The target was a protein from Verrucomicrobiae containing an Activator of Hsp90 ATPase homologue 1/2-like C-terminal domain, and the sequence used may represent just one domain of it. Its site combined a largely nonpolar helical surface with neighbouring strands and proline-rich loops. The binder was a three-helix minibinder of 63 residues.

Target sequence: MNAVAPHEILSSRLLNHPREQVFEAFSDPARLTLWFGPAGFTSTFETFDFRPGGEWVFVFHGPNGVDHPNRSRFVEVVRPACIVYDHVVPPRFRMTMTLEEEAGGTRLTWRMAFEAASLCEALKGVCVPANEENFDRLEAQLSRS

Starting binder sequence: MVTEKQVESARRAIKVYRKFNGLDGDEEINKKTEKKADEAIEVAKNFSLGALAFFYLLIEILR

The two are predicted to dock like this:
């Protein structure tokens, strides 16, 4: 069921890789730094405690020399099917990532639930294309293995 | 590259987010926030950044 509430953005991509391989791309900073985040940025992770209740604290280093700190907290980690985290700085949202077997590969779904429908609607114009860009980078990284 | 539609979306998002948090009543802070948005848009254009990078610039403004 792909129903989307008014406070949610849903993005998905069919990846030609098994769920275990896709899941492992999220599992540690060494993998994440290769694909997670925008092209032209680098990242350092202060904390990456990949389990329920664990902190996820990092900095993106922009091409103009400006640092962009970010913080999230994991809610669920169910290998290889589900990762849930809360983005705890504005804009606040809960991300539910699901990995389902489909057509010999993985249907990766990112469901972003915002604090209100008005916030969600206002952010869609940036978030939807941002999610597609990040899926492109993930897909490219998986293909290198 | 960010598009004009994405720029419009980001400016609206900043206003909506500030109103949601009750922060839109201080005109000096509103002007400062608009200046930060202008700077972020300039950076995105000058470095040919896409929507994903622009999202992370937006986070900085929403703090």
């Amino acid at each position: 069921m792909n129903a989307v509430a008014p406070h949610e953005i849903l993005s998905s991509r069919l990846l030609n890789h098994p769920r275990e391989q896709v899941f492992e791309a999220f599992s540690d900073p060494a993998r994440l730094t290769l694909w997670f985040g925008p092209a032209g940025f680098t990242s350092t992770f202060e904390t990456f405690d990949f389990r329920p209740g664990g902190e996820w604290v990092f900095v993106f280093h922009g091409p103009n020399g400006v640092d962009h700190p970010n913080r999230s907290r994991f809610v669920e980690v169910v290998r290889p099917a589900c990762i849930v985290y809360d983005h705890v700085v504005p804009p606040r949202f809960r991300m539910t990532m699901t990995l389902e077997e489909e057509a010999g590969g993985t249907r990766l779904t990112w469901r972003m639930a915002f604090e209100a429908a008005s916030l969600c609607e206002a952010l869609k114009g940036v978030c939807v294309p941002a999610n597609e860009e990040n899926f492109d980078r993930l897909e490219a990284q998986l293909s290198r293995s | 590259m960010v598009t004009e539609k994405q720029v419009e979306s980001a400016r609206r998002a900043i206003k909506v987010y500030r109103k949601f948090n009750g922060l839109d009543g201080d005109e000096e802070i509103n002007k400062k926030t608009e200046k930060k948005a202008d700077e972020a848009i300039e950076v995105a254009k000058n470095f040919s950044l896409g929507a994903l990078a622009f999202f992370y610039l937006l986070i900085e403004i929403l703090r």

All structures were computed, and every statement about binding rests on those predicted interfaces rather than on measurement. Each design was compared with the parent sequence, the best found up to that point.

L52F, in the binder's third helix, lowered predicted affinity. The leucine had rested against target G37, P38, A130, E133 and N134, with a backbone hydrogen bond to E133. Phenylalanine kept all of this and reached F36, but binder Y56 lost touch with target P38. The larger ring may have gained its contact at a neighbour's expense.

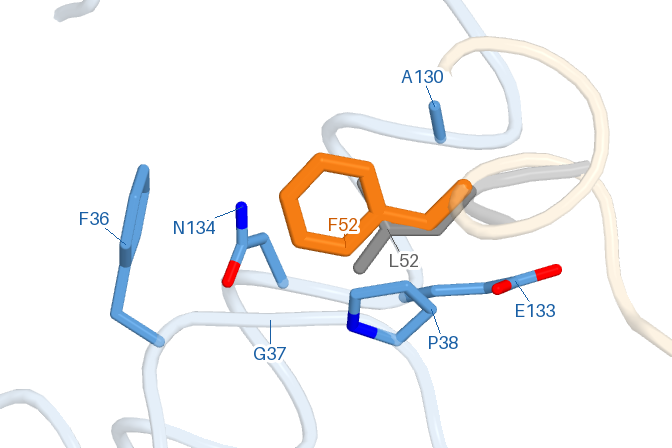
Binder change L52F beside target F36, G37, P38, A130, E133 and N134, with the old side chain gray, the new one orange and target residues blue. Dashes in these pictures mark polar contacts in a single prediction; a bond that most other predictions lack is treated as absent in the text.

With L49G, in the loop before the third helix, predicted binding was much weaker. Leucine had only grazed target F41 and P63, and glycine brushed P38, A39 and E133 instead, while binder F47 lost target N64. Glycine's flexibility may have unsettled a loop that positioned the adjoining helices.

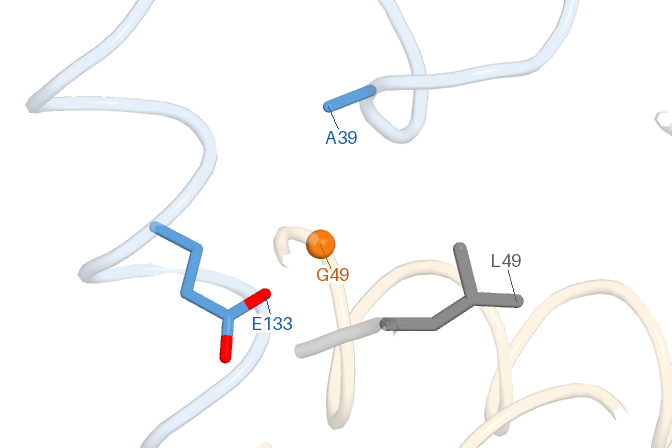
L49G near target A39 and E133, with the old binder superimposed on the new pose.

L62F and R63K, at the binder's C-terminus, left predicted affinity essentially unchanged. Phenylalanine retained the leucine's packing on target P90 and P91 and added L123, while lysine preserved the arginine's hydrogen bond to the backbone of target P69. Each kept the chemical character of its position, and the parent sequence stayed.

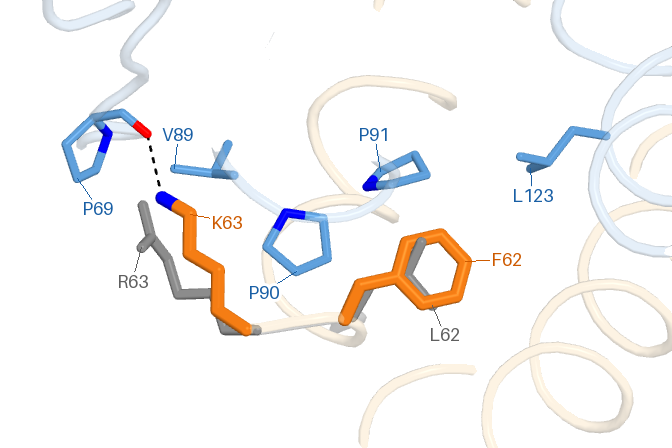
L62F and R63K with target P69, V89, P90, P91 and L123.

The next design combined F47L in the second helix with Y56F and L62V in the third, and predicted affinity fell sharply. Position 47 kept target P63 but lost N64, and the short valine no longer held target P90 and P91. F56 still lay against target P38 and F60 and gained a backbone hydrogen bond to H68. Lost packing was a plausible cause, though no change was isolated.

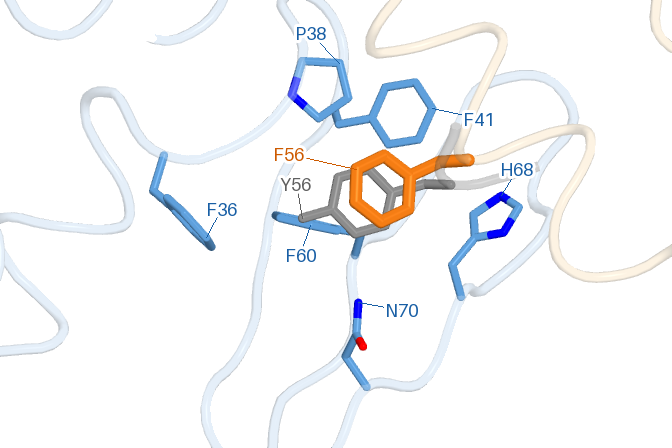
Y56F among target F36, P38, F41, F60, H68 and N70.

Q6N in the first helix, with A53S and E60I in the third, was predicted to destabilize the complex greatly. Position 6 traded packing on target P129 for a hydrogen bond to the G125 backbone. S53 kept the alanine's contacts with target P38 and F41 and bonded to the A39 backbone, and I60 settled against target H68, which the glutamate had hardly reached. However, binder S9 lost its hydrogen bonds to the backbone of target A122 and G125, and the new contacts apparently did not compensate.

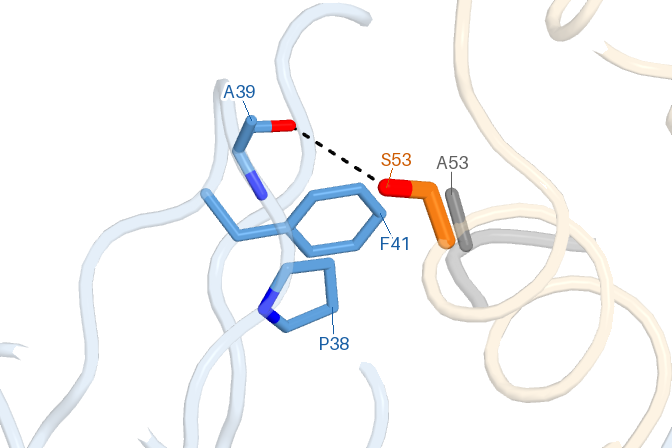
A53S beside target P38, A39 and F41.

For F20M, F47L and A51L, one in each helix, predicted binding was far weaker. In the parent sequence, F20 had covered target E115, A116 and L119, F47 had met P63 and N64, and A51 had sat against P129 and A130. The variant could not be placed reliably on the target, so the loss could not be traced to any one position.

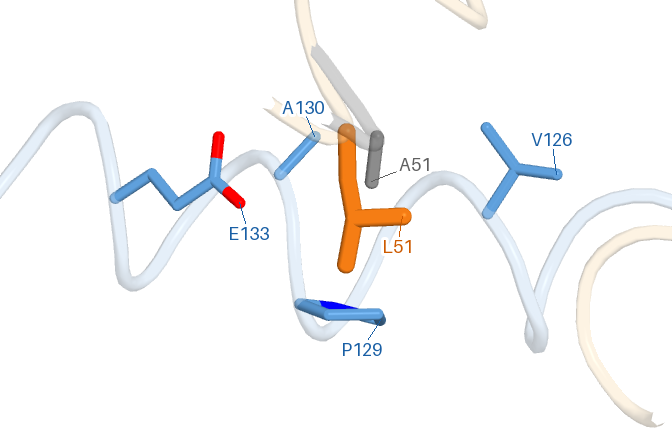
A51L with target V126, P129, A130 and E133.

A10Q and R12Y, both in the first helix, brought a large fall in predicted affinity. The original residues had made only glancing contact with target V126 and A122, respectively. The variant's placement was uncertain, and those faint contacts did not explain the result.

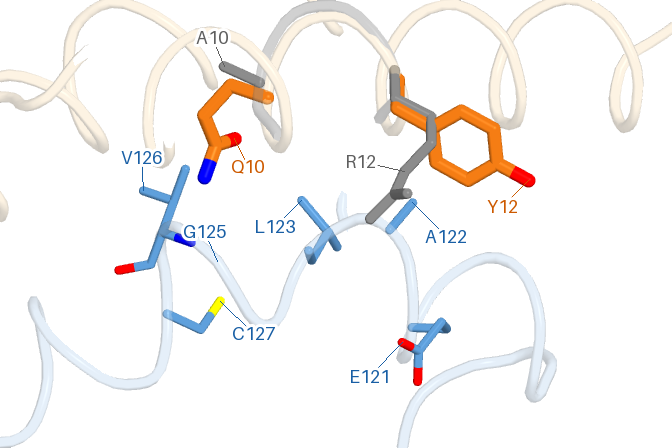
A10Q and R12Y near target E121, A122, L123, G125, V126 and C127, with the variant superimposed on the earlier design's pose.

After R12K and F20D in the same helix, predicted binding was about as strong as before. Lysine lay more firmly against target A122 than arginine had, while binder V16 lost that contact. Aspartate exchanged the ring's packing for a hydrogen bond to target S118, suggesting that position 20 did not require an aromatic residue. The parent sequence was retained.

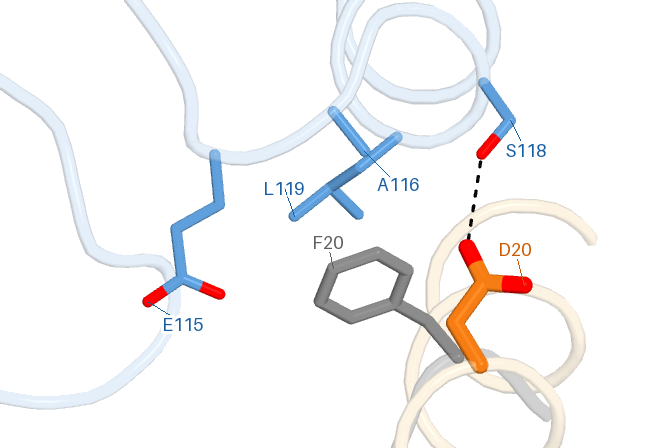
F20D beside target E115, A116, S118 and L119.

F20L in the first helix and I59F in the third were together predicted to stabilize the complex. Of the old ring's partners, L20 kept only target A116, whereas F59 extended the isoleucine's contact with target P91 to H87. Binder S9 gained a hydrogen bond to the target V126 backbone, and several other packing contacts shifted. An aromatic face suits proline and histidine rings, which may explain the gain, although the two changes were not separated. This design became the parent sequence.

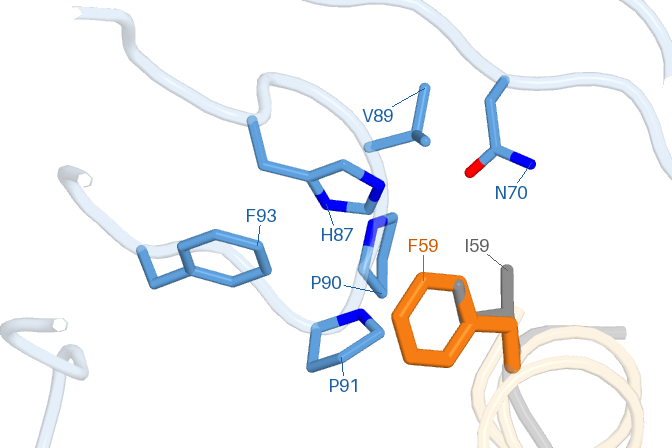
I59F among target N70, H87, V89, P90, P91 and F93.

A51N, at the start of the third helix, made predicted affinity much lower. Asparagine kept the alanine's contact with target P129 and its backbone hydrogen bond to E133, but lost A130. Binder S9 also gave up its bond to target V126, and R12 its contact with A122. A polar amide probably fitted poorly against this nonpolar patch.

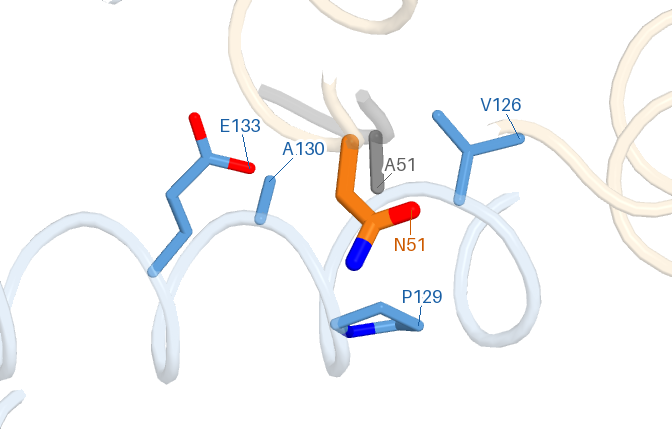
A51N with target V126, P129, A130 and E133.

Predicted affinity dropped steeply with L58A, in the third helix. The leucine had scarcely touched target L123, yet without it no dependable arrangement of the complex emerged. Its target contacts did not account for this, and it may instead have supported the binder's own fold.

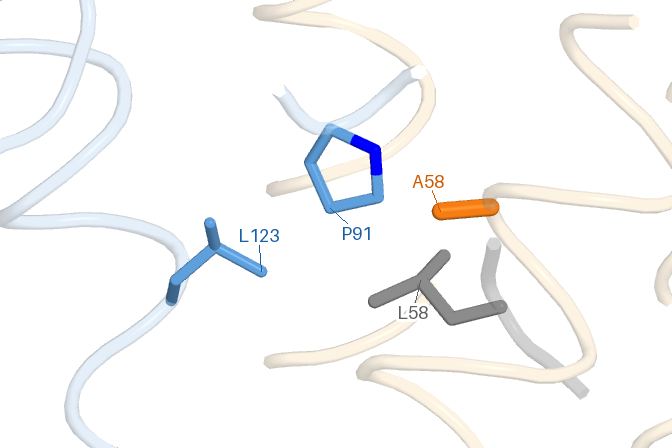
L58A near target P91 and L123.

With A13V, in the first helix, predicted binding was weaker. Valine met target A122 and L123 just as alanine had, but binder S9 lost its hydrogen bonds to the backbone of target A122, G125 and V126. The branched side chain probably held the two helices too far apart for the short serine to reach.

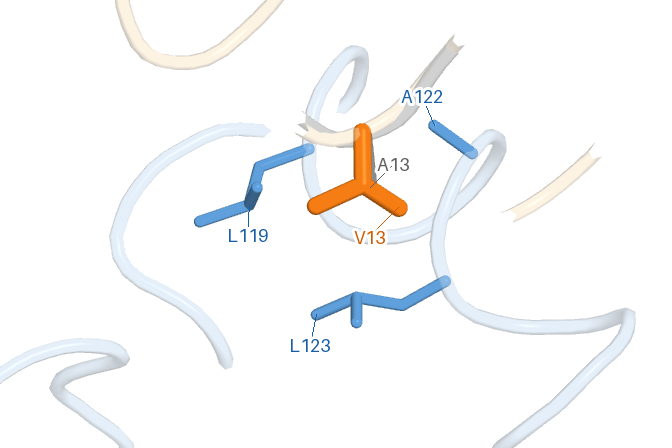
A13V against target L119, A122 and L123.

V43Y, in the second helix, raised predicted affinity. Valine had barely reached target N64, whereas tyrosine lay against P63 and N64 and formed a hydrogen bond with N64. Binder Q6 also regained target P129. A long ring with a polar tip appeared well matched to this proline and asparagine pair, and the change was carried forward.

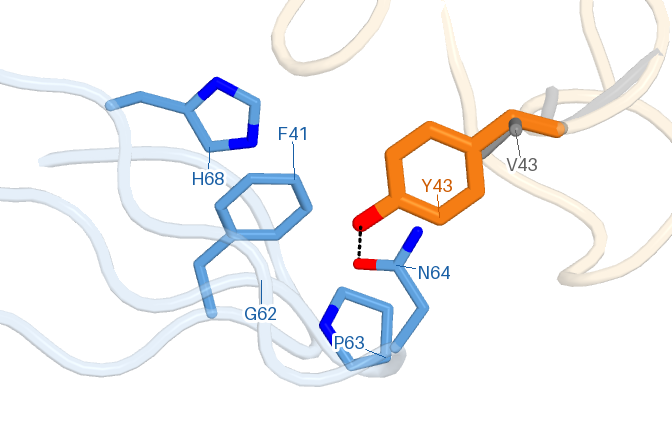
V43Y with target F41, G62, P63, N64 and H68.

Predicted affinity was higher when F47Y in the second helix was combined with A51P and E60D in the third. Y47 preserved the packing on target P63 and N64. P51 stayed against target P129 and A130, although it lacked the alanine's backbone hydrogen bond to E133. D60 formed a hydrogen bond with target H68, which the glutamate had only brushed. Proline often suits the first turn of a helix and may have stiffened it, but the credit could not be divided. All three changes entered the parent sequence.

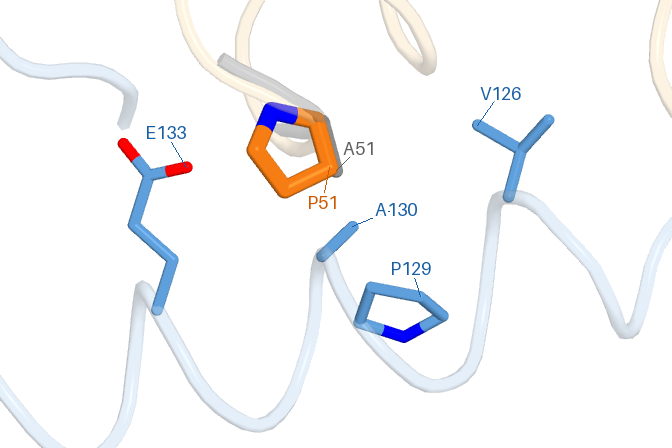
A51P beside target V126, P129, A130 and E133.

Y47L in the second helix, A53T in the third and R63Q at the C-terminus were predicted to destabilize the complex severely. Leucine hardly reached target P63 and N64, and binder Y43 lost its hydrogen bond to N64. Threonine kept the alanine's contacts with target P38 and F41. Glutamine retained the arginine's hold on target P90 but lost V89 and the bond to the P69 backbone. Every design with leucine at position 47 had fared poorly, though always alongside other changes.

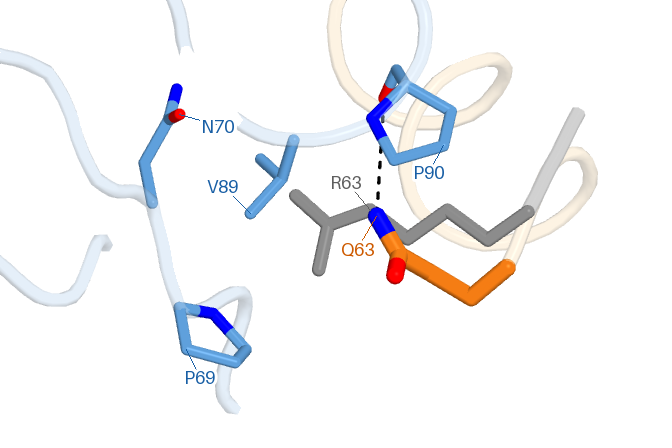
R63Q with target P69, N70, V89 and P90.

A13I, in the first helix, left predicted binding far weaker. Isoleucine still touched target A122 and L123, and binder Q6 and L58 picked up target V126. Binder S9, however, lost its hydrogen bonds to the backbone of target A122 and G125, along with its packing on G125. As with valine, added bulk seemed to prevent a close approach.

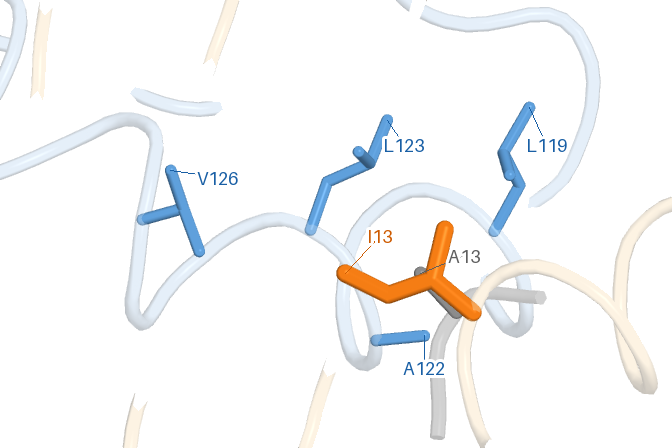
A13I against target L119, A122, L123 and V126.

The best design carried F20L, V43Y, F47Y, A51P, I59F and E60D. Its interface was modelled with confidence, and its predicted affinity was far higher than that of the starting binder.

Final binder sequence: MVTEKQVESARRAIKVYRKLNGLDGDEEINKKTEKKADEAIEYAKNYSLGPLAFFYLLFDILR

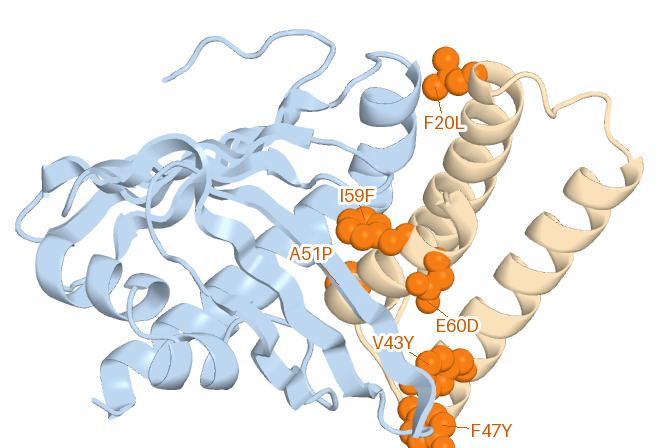
The final complex, with the target pale blue, the binder pale orange and side chains that differ from the start as orange spheres.

Against this target, the predictions favored compact residues where the binder approached the helical surface. These were alanine at 13, serine at 9 to bond with the backbone of target A122, G125 and V126, and proline or alanine at 51 against target P129 and A130. Toward the target's loops and strands they favored aromatic rings, with Y43 and Y47 on target P63 and N64, Y56 on P38 and F60, and F59 on H87 and P91. Binder L52, A53, F55 and L62 supplied further nonpolar packing, while D60 bonded to target H68 and R63 to the backbone of P69 and P90. The support for Y47, P51, F59 and D60 came only from combined changes.

The predictions disfavored larger branched residues at binder position 13, phenylalanine at 52 and asparagine at 51, and less conclusively leucine at 47. They also favored keeping L49 and L58, whose removal was costly despite their slight contact with the target at the time.